Target: DNA endonuclease V from Synechococcus phage S-CAM3, possibly one domain of it, with the sequence MQIIDNFMPQDWHRQLCENVIDNPYFPWFDNKVLLAETAVEKRHNQHFCHLLYKEREVQSQNFPFFVPLFEKLNVDMIYRSQLNLTTCTSEIREFGYHIDNPLENDYMKYCKTAVYYINTCDGYTGFKDGRKVESVANRLCIFSSDLMHTSTTTTSERSRYVININYFGGELAQR
Starting design: a 63-residue minibinder with the sequence MTLTLRESREVTDSDGDEVTARIFEPDDGAFALVSIRHEDGSAEPVPFDDIEEAREYIRENYQ

Predicted complex (target, then binder):
């Protein structure tokens, strides 16, 4: 697991916030988390997404804006990428531990997951060993795609925004 | 775990567009992944049983 603060240039991050968070016309689509197991989890299972890349196709006219992020991440191949929005709740709710993609094929064990945190809030990415990676604006977290993790809601902001990237790539450049 | 880049070359697809074809392989050679990188920055893995099948795929589909 690797955590890097201030990952992107500040100007790029500011433009991201303007285009996504501060843009009332940015499109969001309802996307359920499949691992919800209780009625309470089902009521909090609603989150929204904006697909960037899926099933060998670019899914958004916004994709070119994110290319600098993928380049800095040293992405060789994208498996799937999307932005996620979760809403504020009265207390932090976890969506449930999962892996993003099935590990049925030998090559998928080489897949990496990166989470780029757009805004700072009390939400996090949680892991089975009890580690939590807090949402901090312009933070990047990289982990192996076979590592079970959960996303959360927030109590401190109107919404929690992240970029999820499932990819194949080399190690990050030094610096 | 990472995959090793074995081959990288510029090729032309059936529409006449220039793309980058790459072959990645684990150290033990258990499989190969072909990556076709397009001008928009997208590149998706295409799996093969070995590097020879990956080479054949590129030869048959690209110039």
């Amino acid at each position: 697991m690797q955590i890097i603060d201030n990952f992107m240039p500040q100007d790029w991050h500011r433009q991201l916030c303007e285009n996504v968070i501060d843009n009332p016309y940015f499109p969001w689509f309802d996307n359920k988390v499949l691992l919800a197991e209780t009625a309470v989890e089902k009521r909090h299972n609603q989150h929204f997404c904006h697909l960037l890349y899926k099933e060998r196709e670019v899914q958004s006219q916004n994709f070119p804006f994110f290319v600098p992020l993928f380049e800095k991440l040293n992405v060789d191949m994208i498996y799937r990428s999307q932005l996620n929005l979760t809403t504020c709740t009265s207390e932090i709710r976890e969506f449930g531990y999962h892996i993003d993609n099935p590990l049925e094929n030998d090559y998928m064990k080489y897949c990496k997951t990166a989470v780029y945190y757009i805004n700072t809030c009390d939400g996090y990415t949680g892991f089975k060993d009890g580690r939590k990676v807090e949402s901090v604006a312009n933070r990047l977290c990289i982990f192996s795609s076979d590592l079970m993790h959960t996303s959360t809601t927030t109590t401190s902001e109107r919404s929690r925004y992240v970029i999820n990237i499932n990819y194949f790539g080399g190690e990050l450049a030094q610096r | 775990m990472t995959l090793t880049l074995r081959e990288s070359r510029e090729v032309t697809d059936s529409d006449g567009d220039e793309v980058t074809a790459r072959i990645f392989e684990p150290d033990d050679g258990a499989f190969a992944l072909v990556s076709i990188r397009h001008e928009d920055g997208s590149a998706e893995p295409v799996p093969f049983d070995d590097i020879e099948e990956a080479r054949e795929y590129i030869r048959e589909n690209y110039q």

Every structure here is a computer model, and every effect on binding is an estimate drawn from such models; none has been tested in the laboratory.

### Trial 1: L3H + R37D

Set against the starting design, this pair of mutations was predicted to weaken binding. Leu3, in the binder's N-terminal loop, had rested against the target's Tyr110, while Arg37, on a strand, had used its side chain to hydrogen-bond the backbone of the target's Val75 and Asp76. The variant gave no dependable pose, so its new contacts are unknown. A likely factor is charge: aspartate cannot replace arginine's long, positive side chain, and it sits near the target's own Asp76. The starting design remained the current lead.

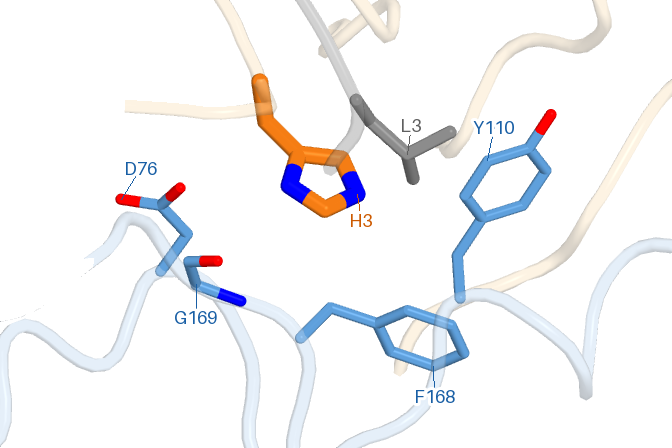
Close-up of L3H, with the old side chain in gray, the new one in orange and the target's Asp76, Tyr110, Phe168 and Gly169 in blue. These views use one predicted model apiece and draw its polar contacts as dashes; the description keeps to bonds found in a majority of the models.

### Trial 2: F24L + V46G

Together these mutations were predicted to be damaging. Phe24, on a binder strand, had covered the target's Asp76 and Met77; Val46, on another strand, had only a light contact with the target's Arg56. The model could not place the variant reliably. Both changes removed hydrophobic bulk, which may be why the pair did poorly, but their shares cannot be separated. The lead did not change.

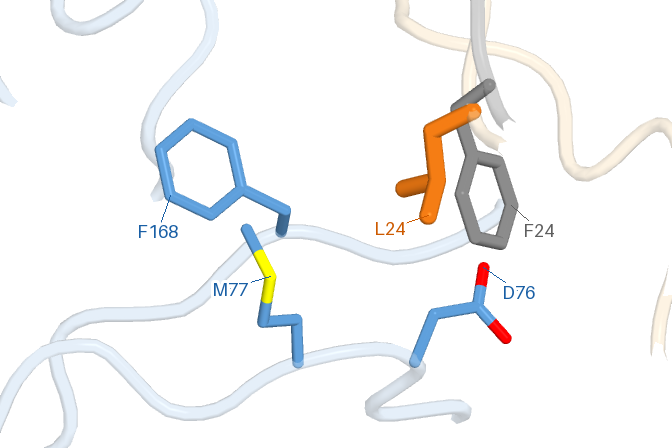
Close-up of F24L with the target's Asp76, Met77 and Phe168.

### Trial 3: R22I + F24P

This double mutant, too, was predicted to bind less well than the current lead. Arg22 sits on the same strand as Phe24 and made slight contact with the target's Asp76, whereas Phe24 lay firmly over Asp76 and Met77. No trustworthy arrangement emerged for the variant. Proline is smaller than phenylalanine and tends to disrupt strands, a plausible cause of the loss. The starting design stayed in front.

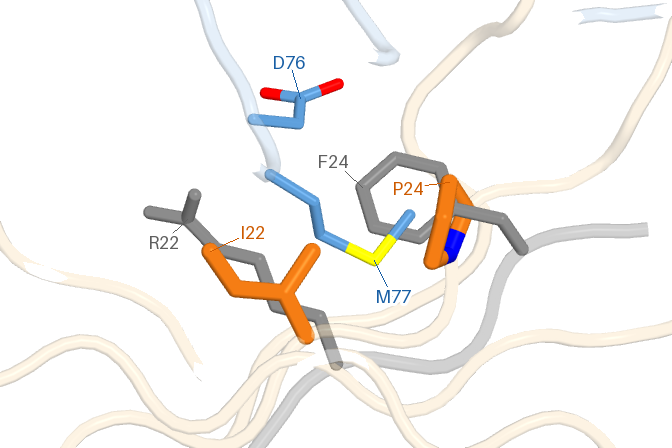
Close-up of R22I and F24P with the target's Asp76 and Met77.

### Trial 4: D40A + P45Q

The prediction for this pair was weaker binding. Asp40, in a loop, had brushed the target's Val58, Phe63 and Val67. Pro45, on a strand, had a more substantial place against Met77 and Phe168. The variant's contacts could not be read with confidence. Glutamine puts a polar group against two hydrophobic target residues, which probably suited them less, though D40A may also have contributed. The lead was kept.

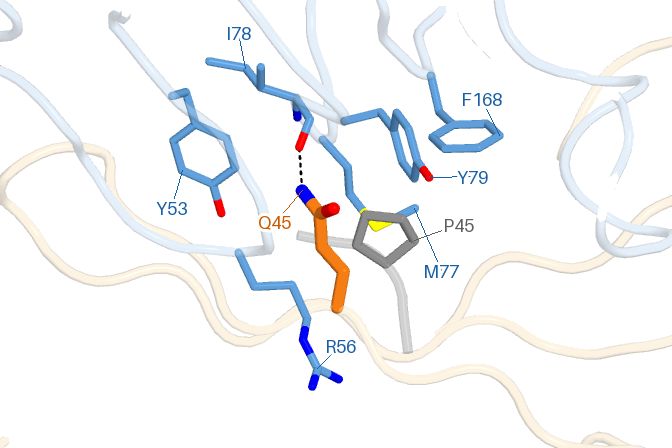
Close-up of P45Q with the target's Tyr53, Arg56, Met77, Ile78, Tyr79 and Phe168.

### Trial 5: R37Y + P47Y

Introducing two tyrosines was predicted to be damaging. In the current lead, Arg37 hydrogen-bonded the backbone of the target's Val75 and Asp76, and Pro47, on a neighboring strand, leaned on the target's Tyr107. What replaced those contacts is unclear, because the modeled pose was not reliable. Tyrosine lacks arginine's positive charge and reach, which may have cost the bonds at position 37; the part played by P47Y is unknown. The starting design held its place.

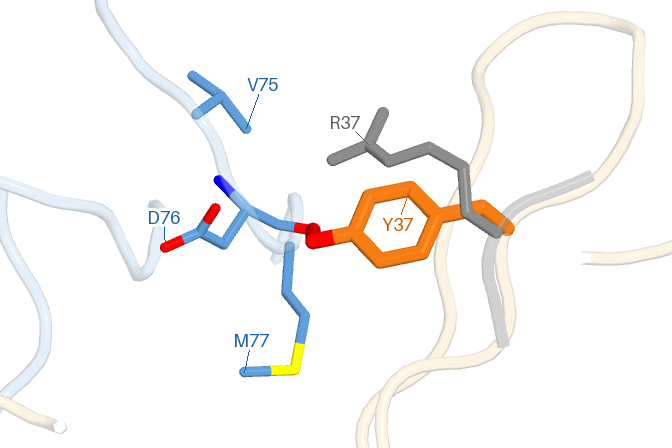
Close-up of R37Y with the target's Val75, Asp76 and Met77.

### Trial 6: D17N + R22E

These two strand mutations were predicted to be tolerated, leaving binding about where it was. Residue 17 had no steady contact with the target before or after. At position 22, arginine's faint contact with the target's Asp76 disappeared, perhaps because glutamate and aspartate are both negative.

Other contacts shifted as well. The backbone of Ala43 gained a hydrogen bond to the target's Tyr53, while Arg37 lost its bond to the Val75 backbone, Ser42 its contact with Tyr53, and Glu44 its salt bridge with the target's Arg56. Those losses make the near-neutral result hard to explain from contacts alone. With no gain, the lead stayed as it was.

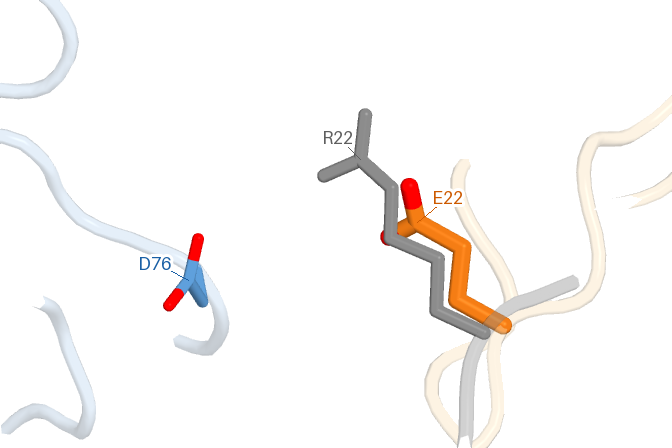
Close-up of R22E with the target's Asp76.

### Trial 7: F24H + V46A

The combination was predicted to weaken binding relative to the current lead. It replaced Phe24, which covered the target's Asp76 and Met77, and trimmed Val46 beside the target's Arg56. Again the variant had no well-defined pose. Histidine is aromatic but smaller and more polar than phenylalanine, so it was probably a poorer partner for Met77. The starting design was retained.

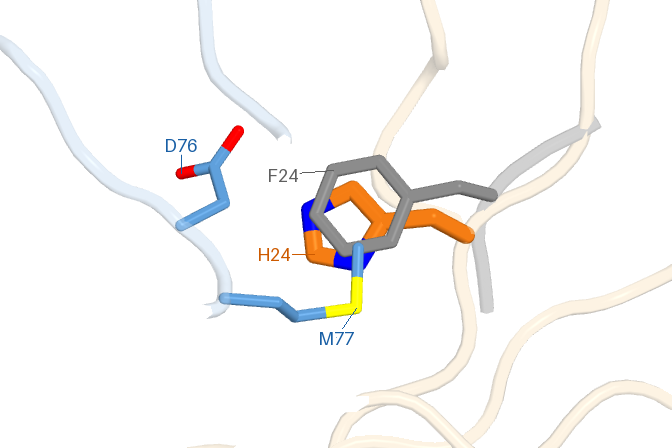
Close-up of F24H with the target's Asp76 and Met77.

### Trial 8: F24L + R37A

Here the forecast was again a damaging one. Phe24 had supplied hydrophobic cover for the target's Asp76 and Met77, and Arg37 had supplied hydrogen bonds to the backbone of Val75 and Asp76. Alanine has no side-chain group able to make such bonds, and leucine is smaller than phenylalanine, so either change could have hurt. The model was too uncertain to show which mattered more. The lead was unchanged.

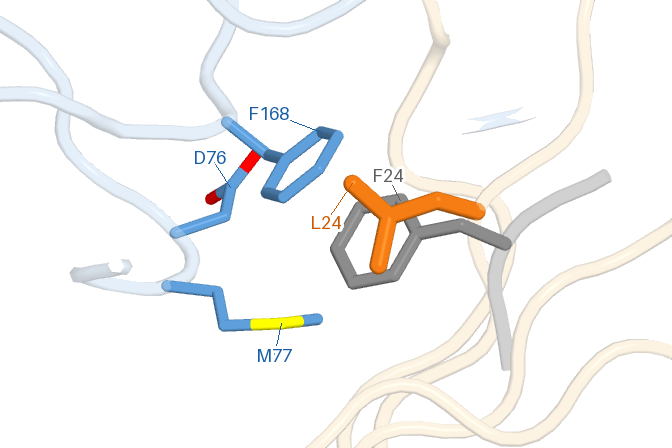
Close-up of F24L with the target's Asp76, Met77 and Phe168.

### Trial 9: T2F

This single mutation was predicted to be damaging. Thr2, in the N-terminal loop, had touched the target's Tyr110 and Glu171 only lightly, so there was little contact to lose. The much larger phenylalanine may have fitted badly there, but with no settled pose that remains a guess. The starting design was still the one to beat.

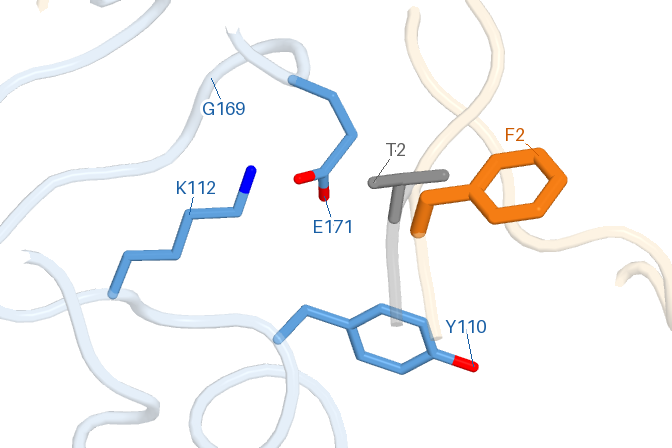
Close-up of T2F with the target's Tyr110, Lys112, Gly169 and Glu171.

### Trial 10: L3Y + P45V

Against the starting design, this pair was predicted to strengthen binding by a large margin. Leu3 had met only the target's Tyr110. Tyr3 reached Asp76, Tyr110, Phe168 and Gly169, with hydrogen bonds to Asp76 and to the backbone of Gly169. At position 45, valine kept proline's contacts with Met77 and Phe168 and added Tyr79. Arg37 lost its bond to the Asp76 backbone.

Tyrosine pairs an aromatic ring with a polar hydroxyl, which plausibly suits this mixed surface. Since the mutations came together, the gain cannot be assigned to either alone. The double mutant became the current lead.

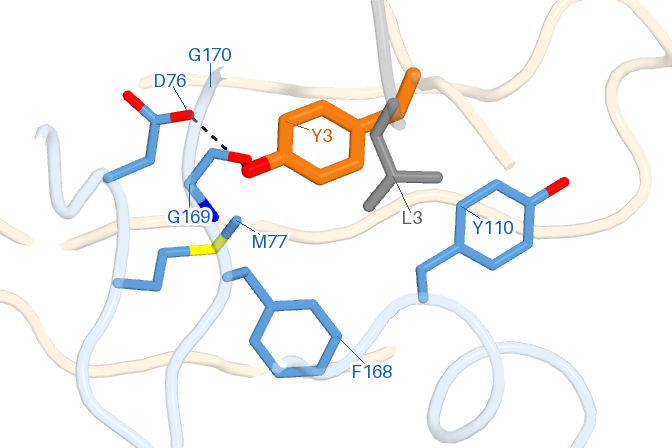
Close-up of L3Y with the target's Asp76, Met77, Tyr110, Phe168, Gly169 and Gly170.

### Trial 11: A43V

Compared with the new lead, this lone mutation was predicted to be severely damaging. Ala43 lies on a binder strand that pairs with the target, its backbone hydrogen-bonded to the backbone of Ile78. Valine leaves the backbone chemistry the same but adds bulk, which may have crowded the pairing. The variant's own pose was too uncertain to confirm this. The lead from Trial 10 was kept.

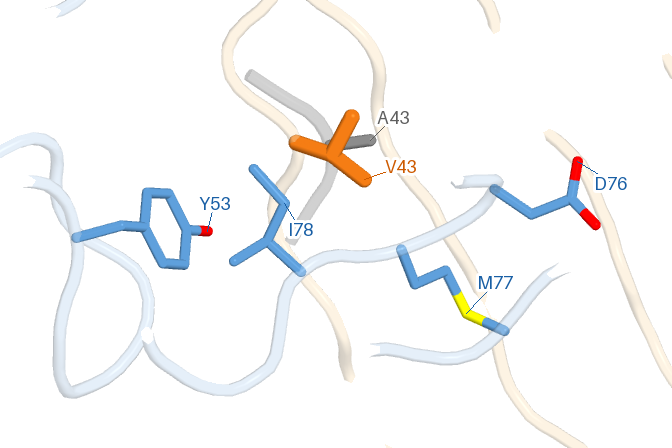
Close-up of A43V with the target's Tyr53, Asp76, Met77 and Ile78.

### Trial 12: A43E + V46H

This pair was predicted to weaken binding greatly. Ala43 had its backbone pairing with the target's Ile78, and Val46 now rested against the target's Arg56. Neither contact could be traced with confidence in the variant. Glutamate is far larger than alanine and charged, so crowding at position 43 is a reasonable suspicion, but V46H could have added to the harm. The lead stood.

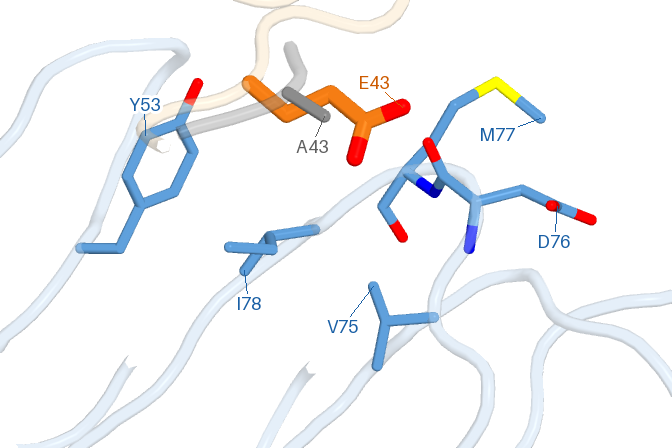
Close-up of A43E, with the variant laid onto the earlier design's pose, and the target's Tyr53, Val75, Asp76, Met77 and Ile78.

### Trial 13: Y3H + L33F

A large loss was predicted for this combination. Tyr3 had bonded to the target's Asp76 and the Gly169 backbone while also lying against Tyr110 and Phe168. Leu33, on a central strand, had filled a space beside Met77, Tyr107 and Phe168. Histidine is smaller than tyrosine and has no hydroxyl, and phenylalanine is bulkier than leucine, so either swap may have upset the fit. No reliable pose was available to decide between them. The current lead survived.

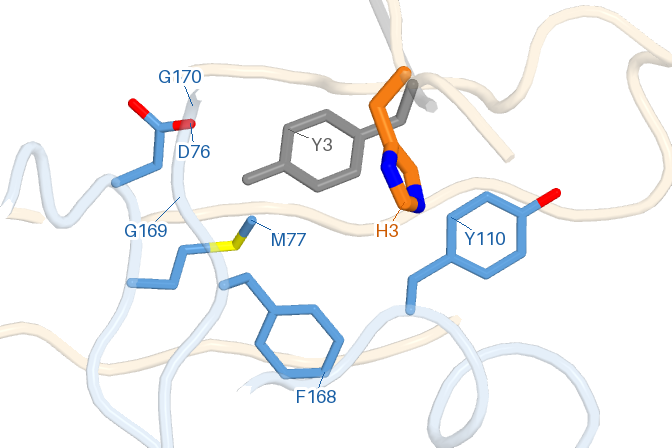
Close-up of Y3H, with the variant laid onto the earlier design's pose, and the target's Asp76, Met77, Tyr110, Phe168, Gly169 and Gly170.

### Trial 14: M1R

This single mutation was predicted to be advantageous. Met1, at the start of the N-terminal loop, had lain against the target's Lys109 and Tyr110. Arg1 kept both neighbors, hydrogen-bonded the backbone of Lys109 and formed a salt bridge with the target's Asp146. The attraction between opposite charges probably accounts for much of the improvement, even with the positive Lys109 nearby. M1R was added to the current lead.

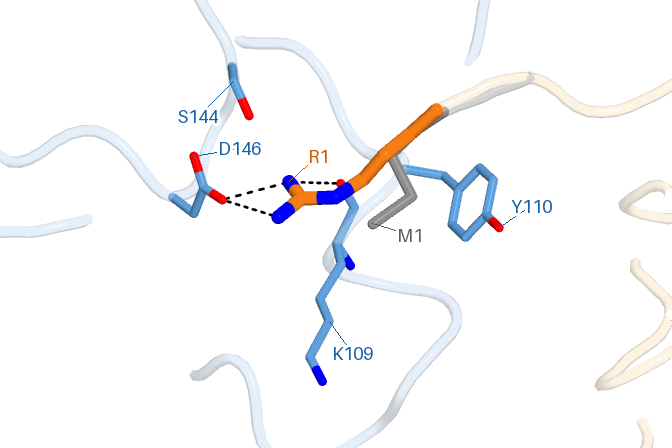
Close-up of M1R with the target's Lys109, Tyr110, Ser144 and Asp146.

### Trial 15: A43V + E44Q

Relative to the lead carrying M1R, this pair was predicted to be severely damaging. Ala43 had been backbone-paired with the target's Ile78, and its neighbor Glu44 had held the target's Arg56 through a salt bridge. Glutamine is close to glutamate in size but uncharged, so it could not keep that salt bridge. A43V had already scored poorly alone, so the extra effect of E44Q is unclear. The lead did not move.

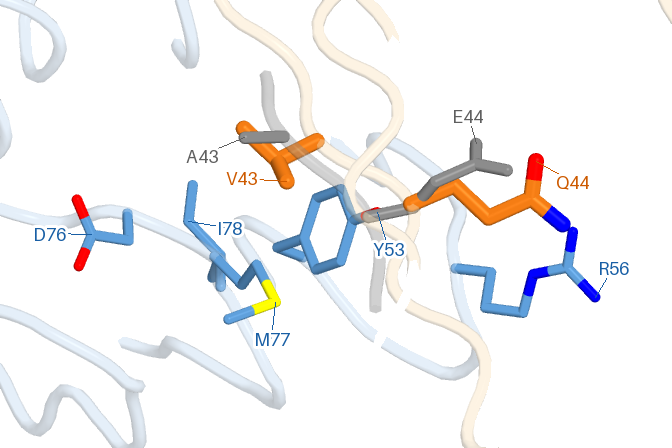
Close-up of A43V and E44Q, with the variant laid onto the earlier design's pose, and the target's Tyr53, Arg56, Asp76, Met77 and Ile78.

### Trial 16: Y3M + E44H

Binding was predicted to weaken greatly with these two mutations. Met3 still touched the target's Tyr110 and Phe168 but lost Asp76 and Gly169, including both hydrogen bonds. His44 stayed beside Arg56 without the salt bridge. Elsewhere, Val45 let go of Phe168 and Tyr57 lost its hydrogen bond to Arg56, outweighing new bonds from Arg37 to the Asp76 backbone and from Val45's backbone to Arg56.

Methionine is hydrophobic but cannot hydrogen-bond as tyrosine does, which fits the losses at position 3. The lead was retained.

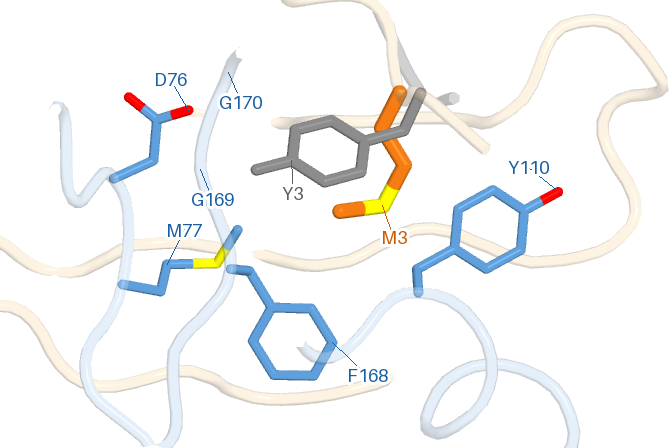
Close-up of Y3M with the target's Asp76, Met77, Tyr110, Phe168, Gly169 and Gly170.

### Trial 17: T4N + S14A

The final pair was predicted to be advantageous over the current lead. Residue 4 lies on the first strand and residue 14 in a loop, and neither had a steady contact with the target before or after mutation. The contacts therefore do not explain the gain; an effect on the binder's own fold is possible but was not shown. Both mutations were carried forward.

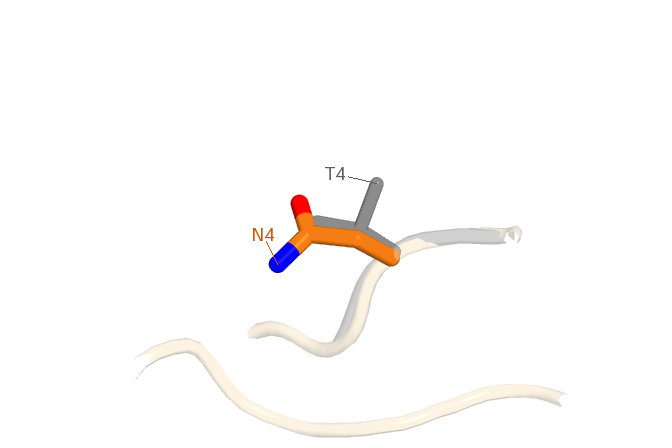
Close-up of T4N, where no target residue is close enough to be drawn.

### The overall best

The best design was the one from Trial 17, carrying M1R, L3Y, T4N, S14A and P45V. It was predicted to bind far better than the starting design, with a confidently modeled interface.

Final design: RTYNLRESREVTDADGDEVTARIFEPDDGAFALVSIRHEDGSAEVVPFDDIEEAREYIRENYQ

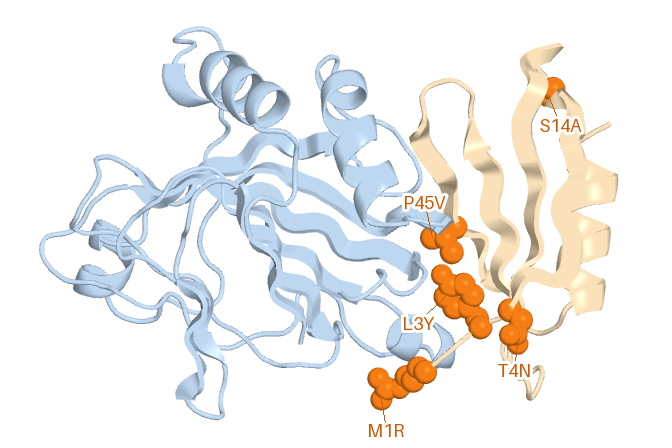
The whole final complex, with the target in pale blue, the binder in pale orange and the side chains that differ from the start as orange spheres.

### What this target wants from a binder

The predictions favor an N-terminal loop that combines charge, aromaticity and hydrogen bonding. Position 1 suits a positive side chain that can reach the target's Asp146, the clearest lesson here because M1R was tested alone. Position 3 appears to want tyrosine, able to meet Asp76, Tyr110, Phe168 and Gly169 together; histidine and methionine fared worse there, though always with a second mutation. Position 2 is best left small, since phenylalanine alone was unfavorable.

On the strands, position 43 should stay alanine: valine was strongly disfavored even by itself, and glutamate did no better in a pair. Phenylalanine at 24, over Asp76 and Met77, and arginine at 37, near the backbone of Val75 and Asp76, both look worth keeping, but every replacement was tested in combination. The same caution applies to a negative residue at 44 facing Arg56, and to a compact hydrophobic one at 45 against Met77, Tyr79 and Phe168, where valine came with a gain and glutamine with a loss.

What to avoid, then, is bulk at 43, lost hydrophobic cover at 24, and lost charge at 37 or 44. Positions 4 and 14 are a reminder that mutations away from the interface may also help, for reasons the contacts do not reveal.